# Fitting a nanobody to ribonuclease P protein component 3

The surface this nanobody covers on ribonuclease P protein component 3, from Natronomonas pharaonis, is mostly helical, with adjoining loops and short stretches of strand. It mixes acidic side chains with small residues that leave the backbone accessible.

Target sequence: MYEGVHAHPDGNATVARFAETAASRGYDGIVVRNHGDAQTDYDADAVAAEYGVEVVSGIEIRTDDTAQASGLVGNYRSKRDIVCVHGGELNRFAVEEPKVDVLAHPMRDGDVNHVLAKAAAENGVHFEFNFGRVLRADGGKRVQAIQGLRKLRELVDQYDAPYVVSADPESHLELRSSRDLAAVGETVGFDREAITDGLAAWADIVERNRRRRSAAVVEPGVRIERADGETDDSRE

Starting nanobody (VHH) sequence: QLQLVESGGGLVQAGGSLRLSCTASGSVNGMGWFRQGPGKEREFVAYILGALGSKYYADSVKGRFTISRDNAKNTLYLQMNSLKSEDTAVYYCAAHGLGGTTDKVWGKGTRVTVSS

Predicted complex (target, then binder):
Amino acid sequence: MYEGVHAHPDGNATVARFAETAASRGYDGIVVRNHGDAQTDYDADAVAAEYGVEVVSGIEIRTDDTAQASGLVGNYRSKRDIVCVHGGELNRFAVEEPKVDVLAHPMRDGDVNHVLAKAAAENGVHFEFNFGRVLRADGGKRVQAIQGLRKLRELVDQYDAPYVVSADPESHLELRSSRDLAAVGETVGFDREAITDGLAAWADIVERNRRRRSAAVVEPGVRIERADGETDDSRE
Amino acid sequence: QLQLVESGGGLVQAGGSLRLSCTASGSVNGMGWFRQGPGKEREFVAYILGALGSKYYADSVKGRFTISRDNAKNTLYLQMNSLKSEDTAVYYCAAHGLGGTTDKVWGKGTRVTVSS
């Protein structure tokens, strides 16, 4: 099970602090999915070896228009294990673009209907069930977050759309164990298994994308050696 | 409890090759190699991690060292090619046990000396 994080400067903790806490909470990995305008430097290999958790390269694309978003998705597809799009105005773009892995928090500043849910299922674009506002907001904002998650769950169930789950921690202190997050999900109306499946889905995306990248760099007729082509970024 | 036993260290000429082995007495989430050269701090070399079998390398060894694991033998290997005098160190096997701990278990180490 993996958790998606925004590290400093996009959040309030370093990659190393998130990795250490994720390990102590029983996670197998973290996905560093900083917004494209707040990226961070880190030694993923050293951090992973120190704490015994995978540190996955990611990005959350946030732009003002779809042409810019399309260019950034294309640019980062080969440079990151996971490509996310910041949900809201970009919802339709994201679900119609098969190069996008995750549409982050689509109900926060936007909406999803049956057309978008069907497109996500057809293109293999995962909706994120983001519990950040459920965990941190009060009053009307929390109620709206719960309502949005319930609407999205109904659409995901109806169209068998793929999904991930995140507590959306702002720091390592807010990184929840899968057991705790599953309990939160139950209060919203999720099965506990749906939450743990959504935390596991991050790893499935990583495995898929690494296989695709490995196949793209193998020379014709030679599957075990790479002569001089593209860089092999497979960690397997 | 969990025990790690290294082997394969020795003296080798610069440009040569050496293969290190590490056998674990029980199940592990991840295993890898660290090294400590004369007068230096212990540093990460290579690591292979659990569920995805992901392989991690220090920049100083990328393209020269290859880590692999034989799960049936519970044994980790480090193939070291194009050895340099800077690779002279005691090489330690380390592992993370099951259960999500951040603590590593360490082997006793095996000495590698690269002569010029």
């Amino acid at each position: 099970m993996y958790e998606g994080v925004h590290a400093h400067p996009d959040g309030n903790a370093t990659v190393a602090r998130f990795a250490e806490t994720a390990a102590s909470r029983g996670y197998d990995g973290i996905v560093v999915r900083n917004h494209g305008d707040a990226q961070t430097d880190y030694d993923a290999d050293a951090v992973a070896a120190e704490y015994g958790v995978e540190v996955v390269s990611g990005i959350e694309i946030r732009t003002d228009d779809t042409a810019q978003a399309s260019g950034l998705v294309g640019n980062y597809r080969s440079k990151r294990d996971i490509v996310c799009v910041h949900g809201g105005e970009l919802n339709r773009f994201a679900v119609e673009e098969p190069k996008v892995d995750v549409l982050a928090h689509p109900m926060r500043d936007g909406d999803v209907n049956h057309v978008l849910a069907k497109a996500a299922a057809e293109n293999g674009v995962h909706f994120e069930f983001n519990f950040g506002r459920v965990l941190r907001a009060d009053g009307g904002k929390r109620v709206q977050a719960i309502q949005g998650l319930r609407k999205l769950r109904e659409l995901v169930d109806q169209y068998d759309a793929p999904y991930v789950v995140s507590a959306d921690p702002e720091s390592h202190l807010e990184l929840r164990s899968s057991r705790d997050l599953a309990a939160v999900g139950e209060t919203v109306g999720f099965d506990r298994e749906a939450i743990t499946d959504g935390l596991a889905a991050w790893a499935d995306i990583v495995e898929r994308n690494r296989r695709r990248r490995s196949a793209a760099v193998v020379e014709p007729g030679v599957r075990i050696e790479r002569a001089d082509g593209e860089t092999d970024d497979s960690r397997e | 409890q969990l025990q790690l036993v290294e082997s394969g260290g020795g003296l080798v000429q610069a440009g040569g090759s050496l293969r290190l082995s590490c056998t674990a007495s029980g199940s592990v989430n991840g295993m890898g190699w660290f090294r400590q050269g004369p007068g230096k701090e212990r540093e990460f070399v290579a690591y292979i991690l659990g569920a995805l079998g992901s392989k991690y390398y220090a920049d100083s060894v990328k393209g020269r060292f290859t880590i692999s694991r034989d799960n049936a033998k519970n044994t980790l290997y480090l193939q070291m090619n194009s050895l340099k005098s800077e690779d002279t160190a005691v090489y330690y096997c380390a592992a993370h046990g099951l259960g999500g701990t951040t603590d590593k278990v360490w082997g006793k180490g095996t000495r590698v000396t690269v002569s010029s």

All structures and binding changes here are computed predictions, not measurements. Residues are numbered sequentially along each chain, without an antibody numbering scheme. Each mutant is built on the best design so far, initially the starting nanobody, and only improvements are carried forward.

## 1. Leu49Arg, Tyr56His, Lys104Arg

Together, Leu49Arg, Tyr56His and Lys104Arg give a large predicted regression from the starting design. Originally, Leu49 rests on target Gly52, Val53 and Glu54, and Tyr56 on target Asp45 and Ala48. Lys104 holds target Glu50 through a salt bridge and a hydrogen bond to its backbone. The mutant cannot be placed reliably, so its contacts cannot explain the loss.

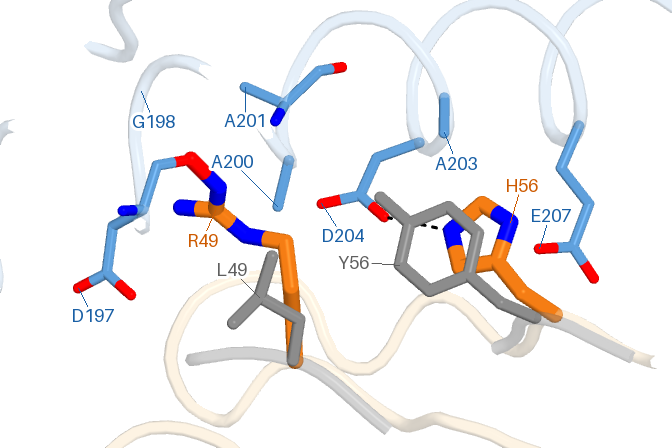
Leu49Arg and Tyr56His near target Asp197, Asp204 and Glu207, with the earlier binder overlaid on the new pose, old side chains in gray, new ones in orange and target residues in blue. In every panel, a dashed line is a polar contact in that particular model; the text counts only contacts that most of the models share.

## 2. Leu52Gly, Lys55Ile, Gly100Met

The Leu52Gly, Lys55Ile, Gly100Met mutant is predicted to be a far worse binder than the starting design. Leu52 normally lies against target Val206 and Glu207, Lys55 meets target Glu236, and Gly100 grazes target Ala23 and Ser24. No dependable pose emerges. Glycine has no side chain to replace the leucine's packing, which may contribute.

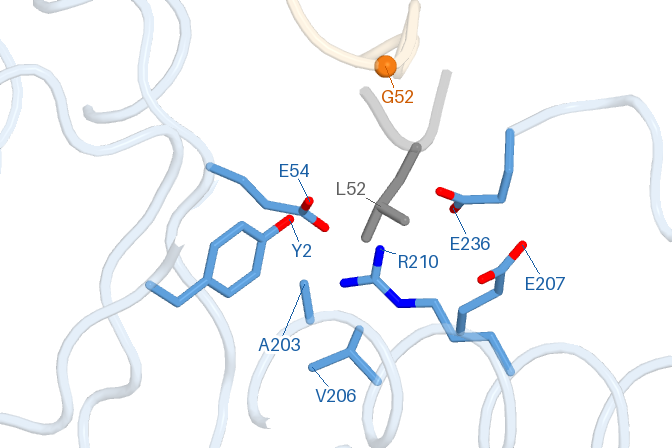
Leu52Gly beside target Val206, Glu207 and Arg210.

## 3. His96Tyr, Gly100Val

In the prediction, His96Tyr with Gly100Val looks like a large step backward. Gly100 makes only glancing contact, but His96 hydrogen-bonds to the backbone of target Glu50 and Gly52 while resting on target Tyr51 and Gly52. Tyrosine is longer and lacks the ring nitrogens, so it may not reproduce this fit, although the mutant's placement is too uncertain to tell.

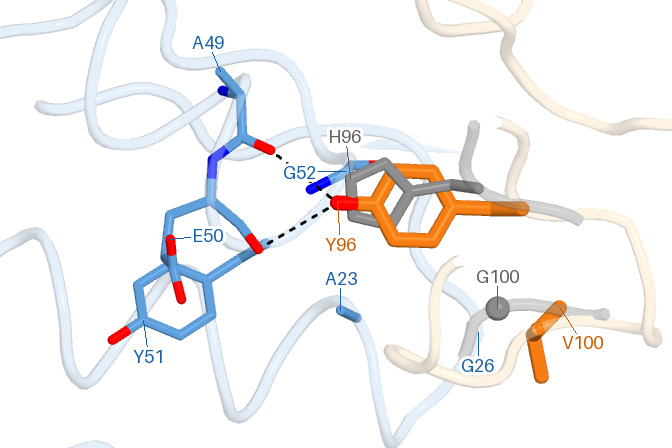
His96Tyr and Gly100Val with target Ala23, Glu50, Tyr51 and Gly52.

## 4. Leu49Asp, Leu52Arg

With Leu49Asp and Leu52Arg, the complex is expected to form less readily. Arg52 trades leucine's packing for a salt bridge with target Glu207 and a hydrogen bond to target Tyr2. Asp49, however, puts a negative charge beside target Glu54, and binder Asn29 and Ser54 lose their hydrogen bonds. These costs plausibly outweigh the new contacts.

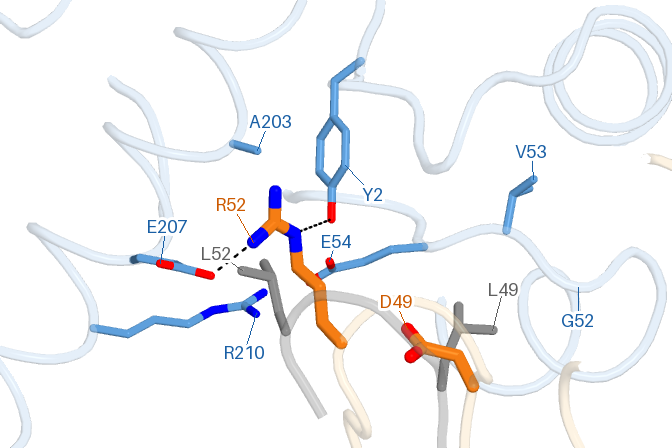
Leu49Asp and Leu52Arg among target Tyr2, Glu54 and Glu207.

## 5. Lys55Trp, Tyr56Glu, Lys104His

Lys55Trp, Tyr56Glu and Lys104His produce a large computed regression. The original residues touch target Glu236, Asp45, Ala48 and Glu50, whereas the mutant finds no convincing position. Charge is one possible cause: the replacements remove two positive charges and add a negative one, facing an acidic surface.

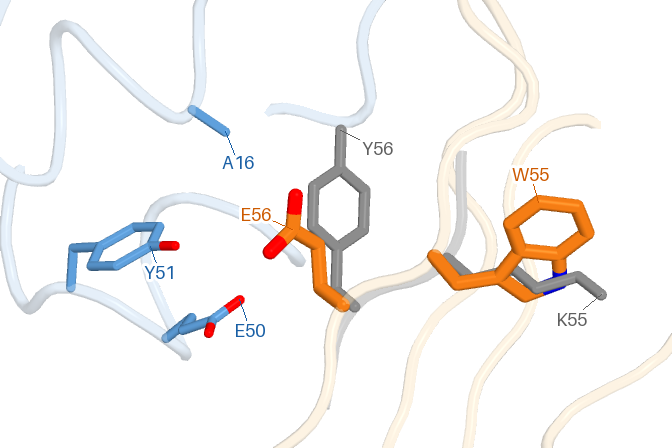
Lys55Trp and Tyr56Glu near target Ala16, Glu50 and Tyr51, with the earlier binder overlaid on the new pose.

## 6. Leu49Lys, Leu52Met

The Leu49Lys, Leu52Met mutant is modelled as a worse binder than the starting design. Lys49 preserves leucine's packing and adds a salt bridge to target Asp28. Yet Met52 loses hold of target Val206 and Glu207, and the hydrogen bonds from binder Asn29 to target Gly52 and from binder Ser54 to target Glu54 disappear. A new salt bridge apparently need not repay losses nearby.

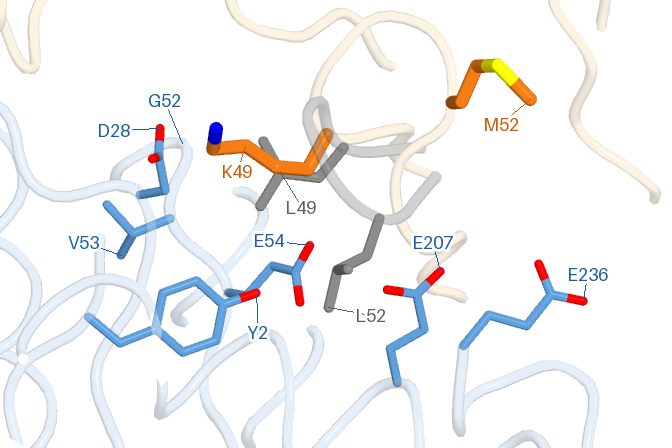
Leu49Lys and Leu52Met with target Asp28, Glu54 and Glu207.

## 7. Asn29Arg, Ser54Thr, Thr102Pro

Asn29Arg, Ser54Thr and Thr102Pro look like a large improvement in the prediction, and this mutant becomes the best design so far. Asn29 hydrogen-bonds to the backbone of target Gly52, and the longer Arg29 also reaches that of target Tyr51. Thr54 keeps serine's hydrogen bonds to target Glu54 and Arg210 and, with its extra methyl group, also packs against that glutamate.

Pro102 extends threonine's contact with target Glu20 and Tyr51 to target Ala23 and Ser24, and its ring may stiffen the binder's loop. Each replacement adds contact while preserving what is there, but their shares of the gain cannot be separated.

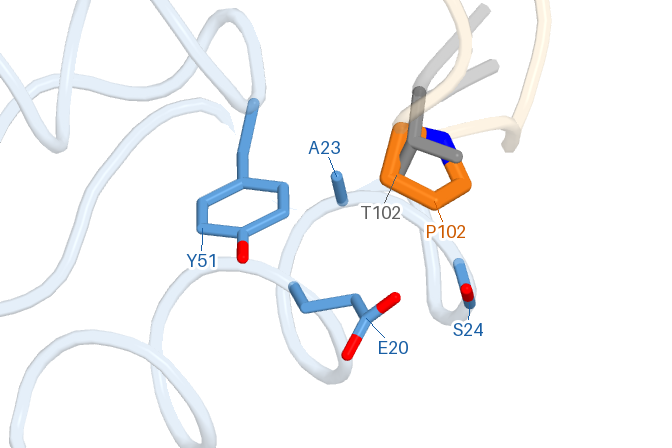
Thr102Pro against target Glu20, Ala23, Ser24 and Tyr51.

## 8. Gly100Met, Pro102Glu

With Gly100Met and Pro102Glu, the complex is expected to form about as readily, and neither is kept. Met100 settles against target Arg25 and Gly26, where glycine offers little, and binder Thr101 gains a backbone hydrogen bond with target Ala23. Glu102 gives up proline's contact with target Ala23 and Ser24 and sits near the like-charged target Glu20. The gains and losses may cancel.

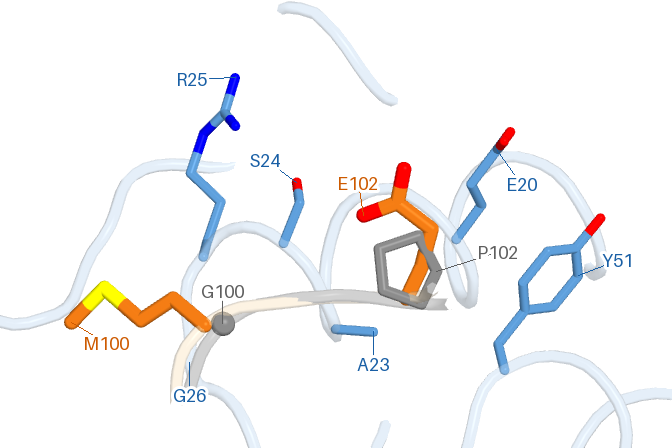
Gly100Met and Pro102Glu near target Glu20, Arg25, Gly26 and Tyr51.

## 9. Tyr56His, Thr101Leu, Lys104Tyr

Tyr56His, Thr101Leu and Lys104Tyr bring a large predicted regression from the best design so far. In that design Thr101 only brushes the target, but Tyr56 lies on target Asp45 and Ala48 and hydrogen-bonds to target Glu54, while Lys104 pairs with target Glu50. Neutral tyrosine cannot replace that salt bridge, though without a trustworthy pose the cause remains open.

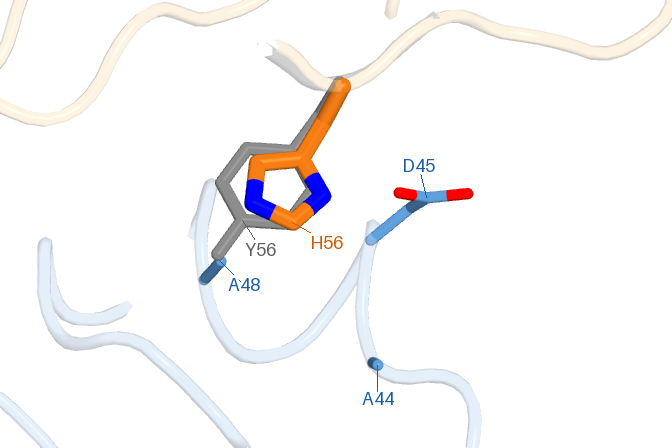
Tyr56His near target Ala44, Asp45 and Ala48, with the earlier binder overlaid on the new pose.

## 10. Gly50Leu, Gly100Pro

The Gly50Leu, Gly100Pro mutant is predicted to be a better binder and becomes the best design so far. Binder position 50 makes no consistent contact before or after, and Pro100, like glycine, only skims the target around Ala23 to Gly26. Elsewhere, binder His96 gains a hydrogen bond to the backbone of target Tyr51, and binder Thr101 pairs its backbone with that of target Ala23. The benefit may be indirect, since replacing glycine restricts backbone motion.

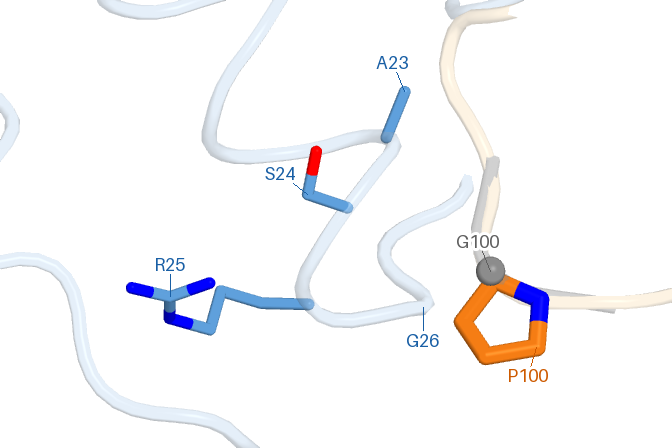
Gly100Pro beside target Ala23, Ser24, Arg25 and Gly26.

## 11. Arg29Leu, Pro102Phe

As modelled, Arg29Leu with Pro102Phe looks like a large step backward. Leucine's side chain cannot supply arginine's hydrogen bonds to target Tyr51 and Gly52, and phenylalanine may be too bulky for proline's place against target Glu20, Ser24 and Tyr51. No reliable pose is available to test either explanation.

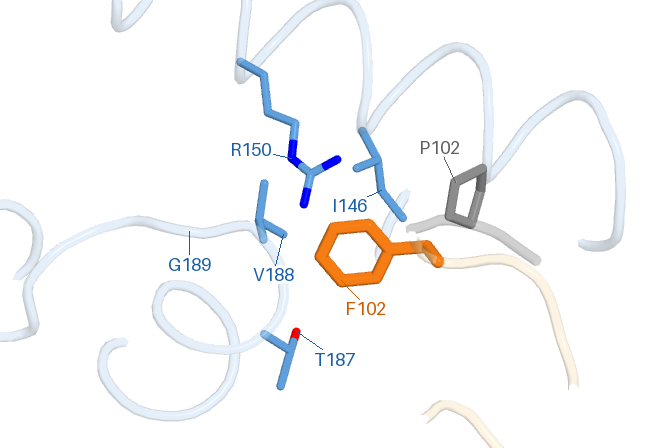
Pro102Phe near target Ile146, Arg150 and Val188, with the earlier binder overlaid on the new pose.

## 12. Ala51Leu, Thr101Ser

With Ala51Leu and Thr101Ser, the complex is expected to form slightly more readily, and both are carried forward. Leu51 reaches target Asp28, whereas alanine has no lasting contact. Ser101 keeps threonine's backbone hydrogen bond with target Ala23. The added packing could explain the small gain, but neither replacement is tested alone.

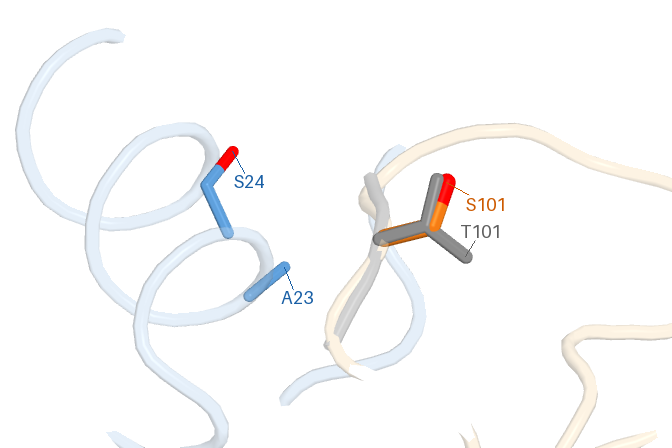
Thr101Ser beside target Ala23 and Ser24.

## 13. His96Trp, Lys104Arg

His96Trp and Lys104Arg give a large computed regression from the best design so far. Trp96 still lies on target Tyr51 and Gly52 but loses histidine's hydrogen bonds. Arg104 retains the salt bridge to target Glu50 but not the bond to its backbone. Binder Tyr47 gains contacts, while binder Phe34 and Phe44 lose some along the target helix bearing Asp45 and Ala49. The larger side chains seem to shift the interface at the expense of a precise polar fit.

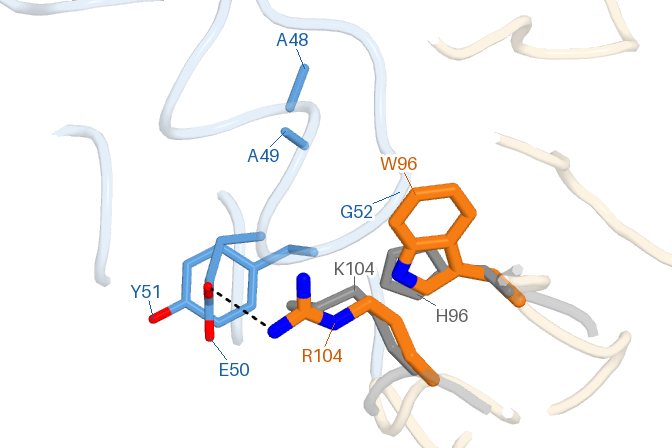
His96Trp and Lys104Arg with target Ala49, Glu50, Tyr51 and Gly52.

## 14. Pro100Gly, Ser101Thr

The Pro100Gly, Ser101Thr mutant is predicted to bind about as well as the best design so far, which stays unchanged. Position 100 still touches the target lightly, and position 101 keeps its backbone bond with target Ala23. Because these reversions cost little, binder Leu50 and Leu51 may account for more of the earlier gains than Pro100 and Ser101 do.

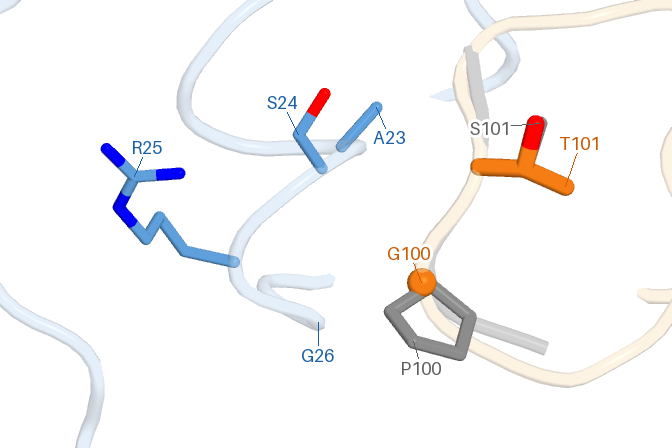
Pro100Gly and Ser101Thr near target Ala23, Ser24, Arg25 and Gly26.

## 15. Leu49Val, Leu52Arg, Ser101Leu

Leu49Val, Leu52Arg and Ser101Leu look like a large step backward in the prediction. The shorter Val49 touches target Val53 but no longer target Gly52 or Glu54. Arg52 again exchanges packing for a salt bridge with target Glu207, and Leu101 loses the backbone bond with target Ala23. Binder His96 also loses its hydrogen bond to target Gly52, suggesting that the disturbance spreads.

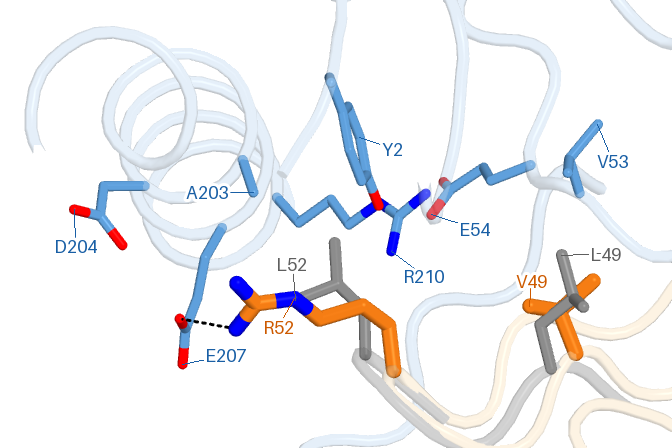
Leu49Val and Leu52Arg among target Val53, Glu54 and Glu207.

## 16. Leu49Met, Pro102Trp

With Leu49Met and Pro102Trp, the complex is expected to form less readily. Met49 covers the same target residues as leucine, but Trp102 only grazes the surface on which proline sits. The hydrogen bonds from binder Ser101 to target Ala23 and from binder His96 to target Gly52 vanish. Excess bulk at position 102 is a reasonable suspect, though methionine may contribute.

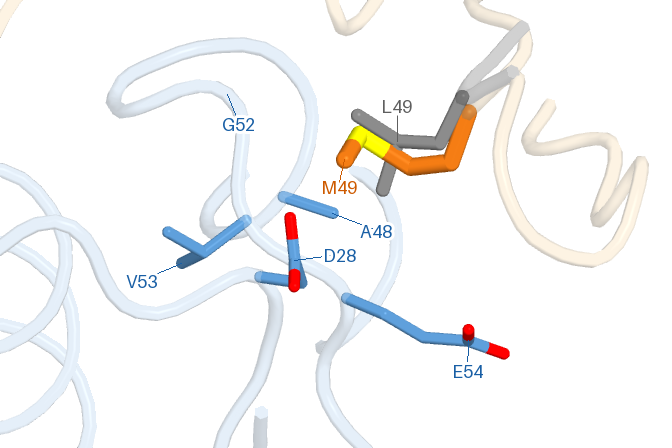
Leu49Met against target Gly52, Val53 and Glu54.

## 17. Arg29Lys, Lys55Thr, Leu98Asn

Arg29Lys, Lys55Thr and Leu98Asn leave predicted binding essentially unchanged and are not kept. Lys29 rests on target Gly52 without arginine's hydrogen bonds, which suggests that those bonds are dispensable here. Binder positions 55 and 98 have no persistent target contact in either form.

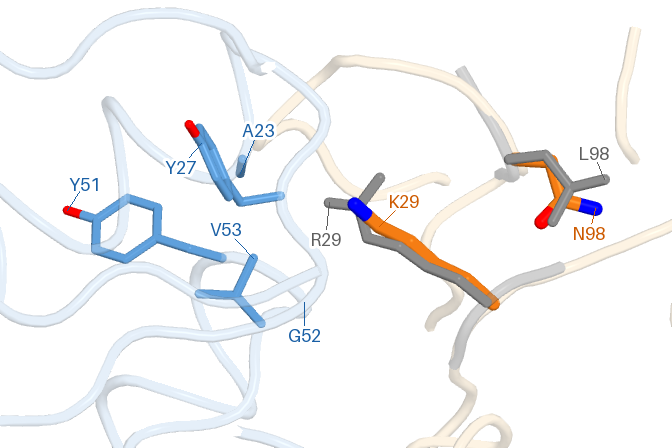
Arg29Lys and Leu98Asn with target Ala23, Tyr51 and Gly52.

## What this target wants from a binder

The best design overall is mutant 12, which has a confidently modelled interface and is predicted to bind far better than the start. It carries Asn29Arg, Gly50Leu, Ala51Leu, Ser54Thr, Gly100Pro, Thr101Ser and Thr102Pro.

Final sequence: QLQLVESGGGLVQAGGSLRLSCTASGSVRGMGWFRQGPGKEREFVAYILLLLGTKYYADSVKGRFTISRDNAKNTLYLQMNSLKSEDTAVYYCAAHGLGPSPDKVWGKGTRVTVSS

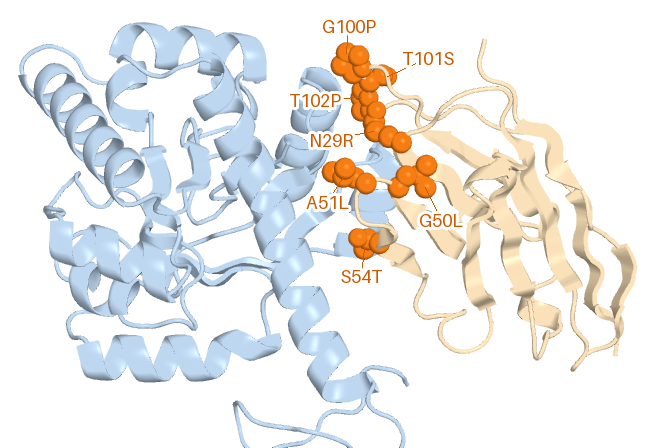
The whole final complex, with the target in pale blue, the binder in pale orange and side chains that differ from the start as orange spheres.

The predictions favor a close polar fit to the target backbone from Glu50 to Gly52, supplied by binder His96 and Lys104 and supported by arginine or lysine at position 29. Alongside, binder Phe34, Phe44, Tyr47 and Tyr56 lay aromatic rings over the target helix from Asp45 to Ala49. Leucine is favored at binder positions 49 and 52 for packing, and apparently at 50 and 51 too. Binder Thr54 offers a small hydroxyl-bearing side chain to target Glu54 and Arg210. Near target Ala23, serine or threonine suits binder position 101 and proline suits 102, while 100 is more permissive.

The predictions disfavor larger aromatic residues at binder positions 96 and 102, leucine at 101, replacement of Tyr56 or Lys104, and charged residues at 49 or 52, even when they form salt bridges. Because every mutant combines replacements, these preferences are inferred from recurring patterns. Overall, the favored designs add contact while leaving the existing packing and hydrogen bonds in place.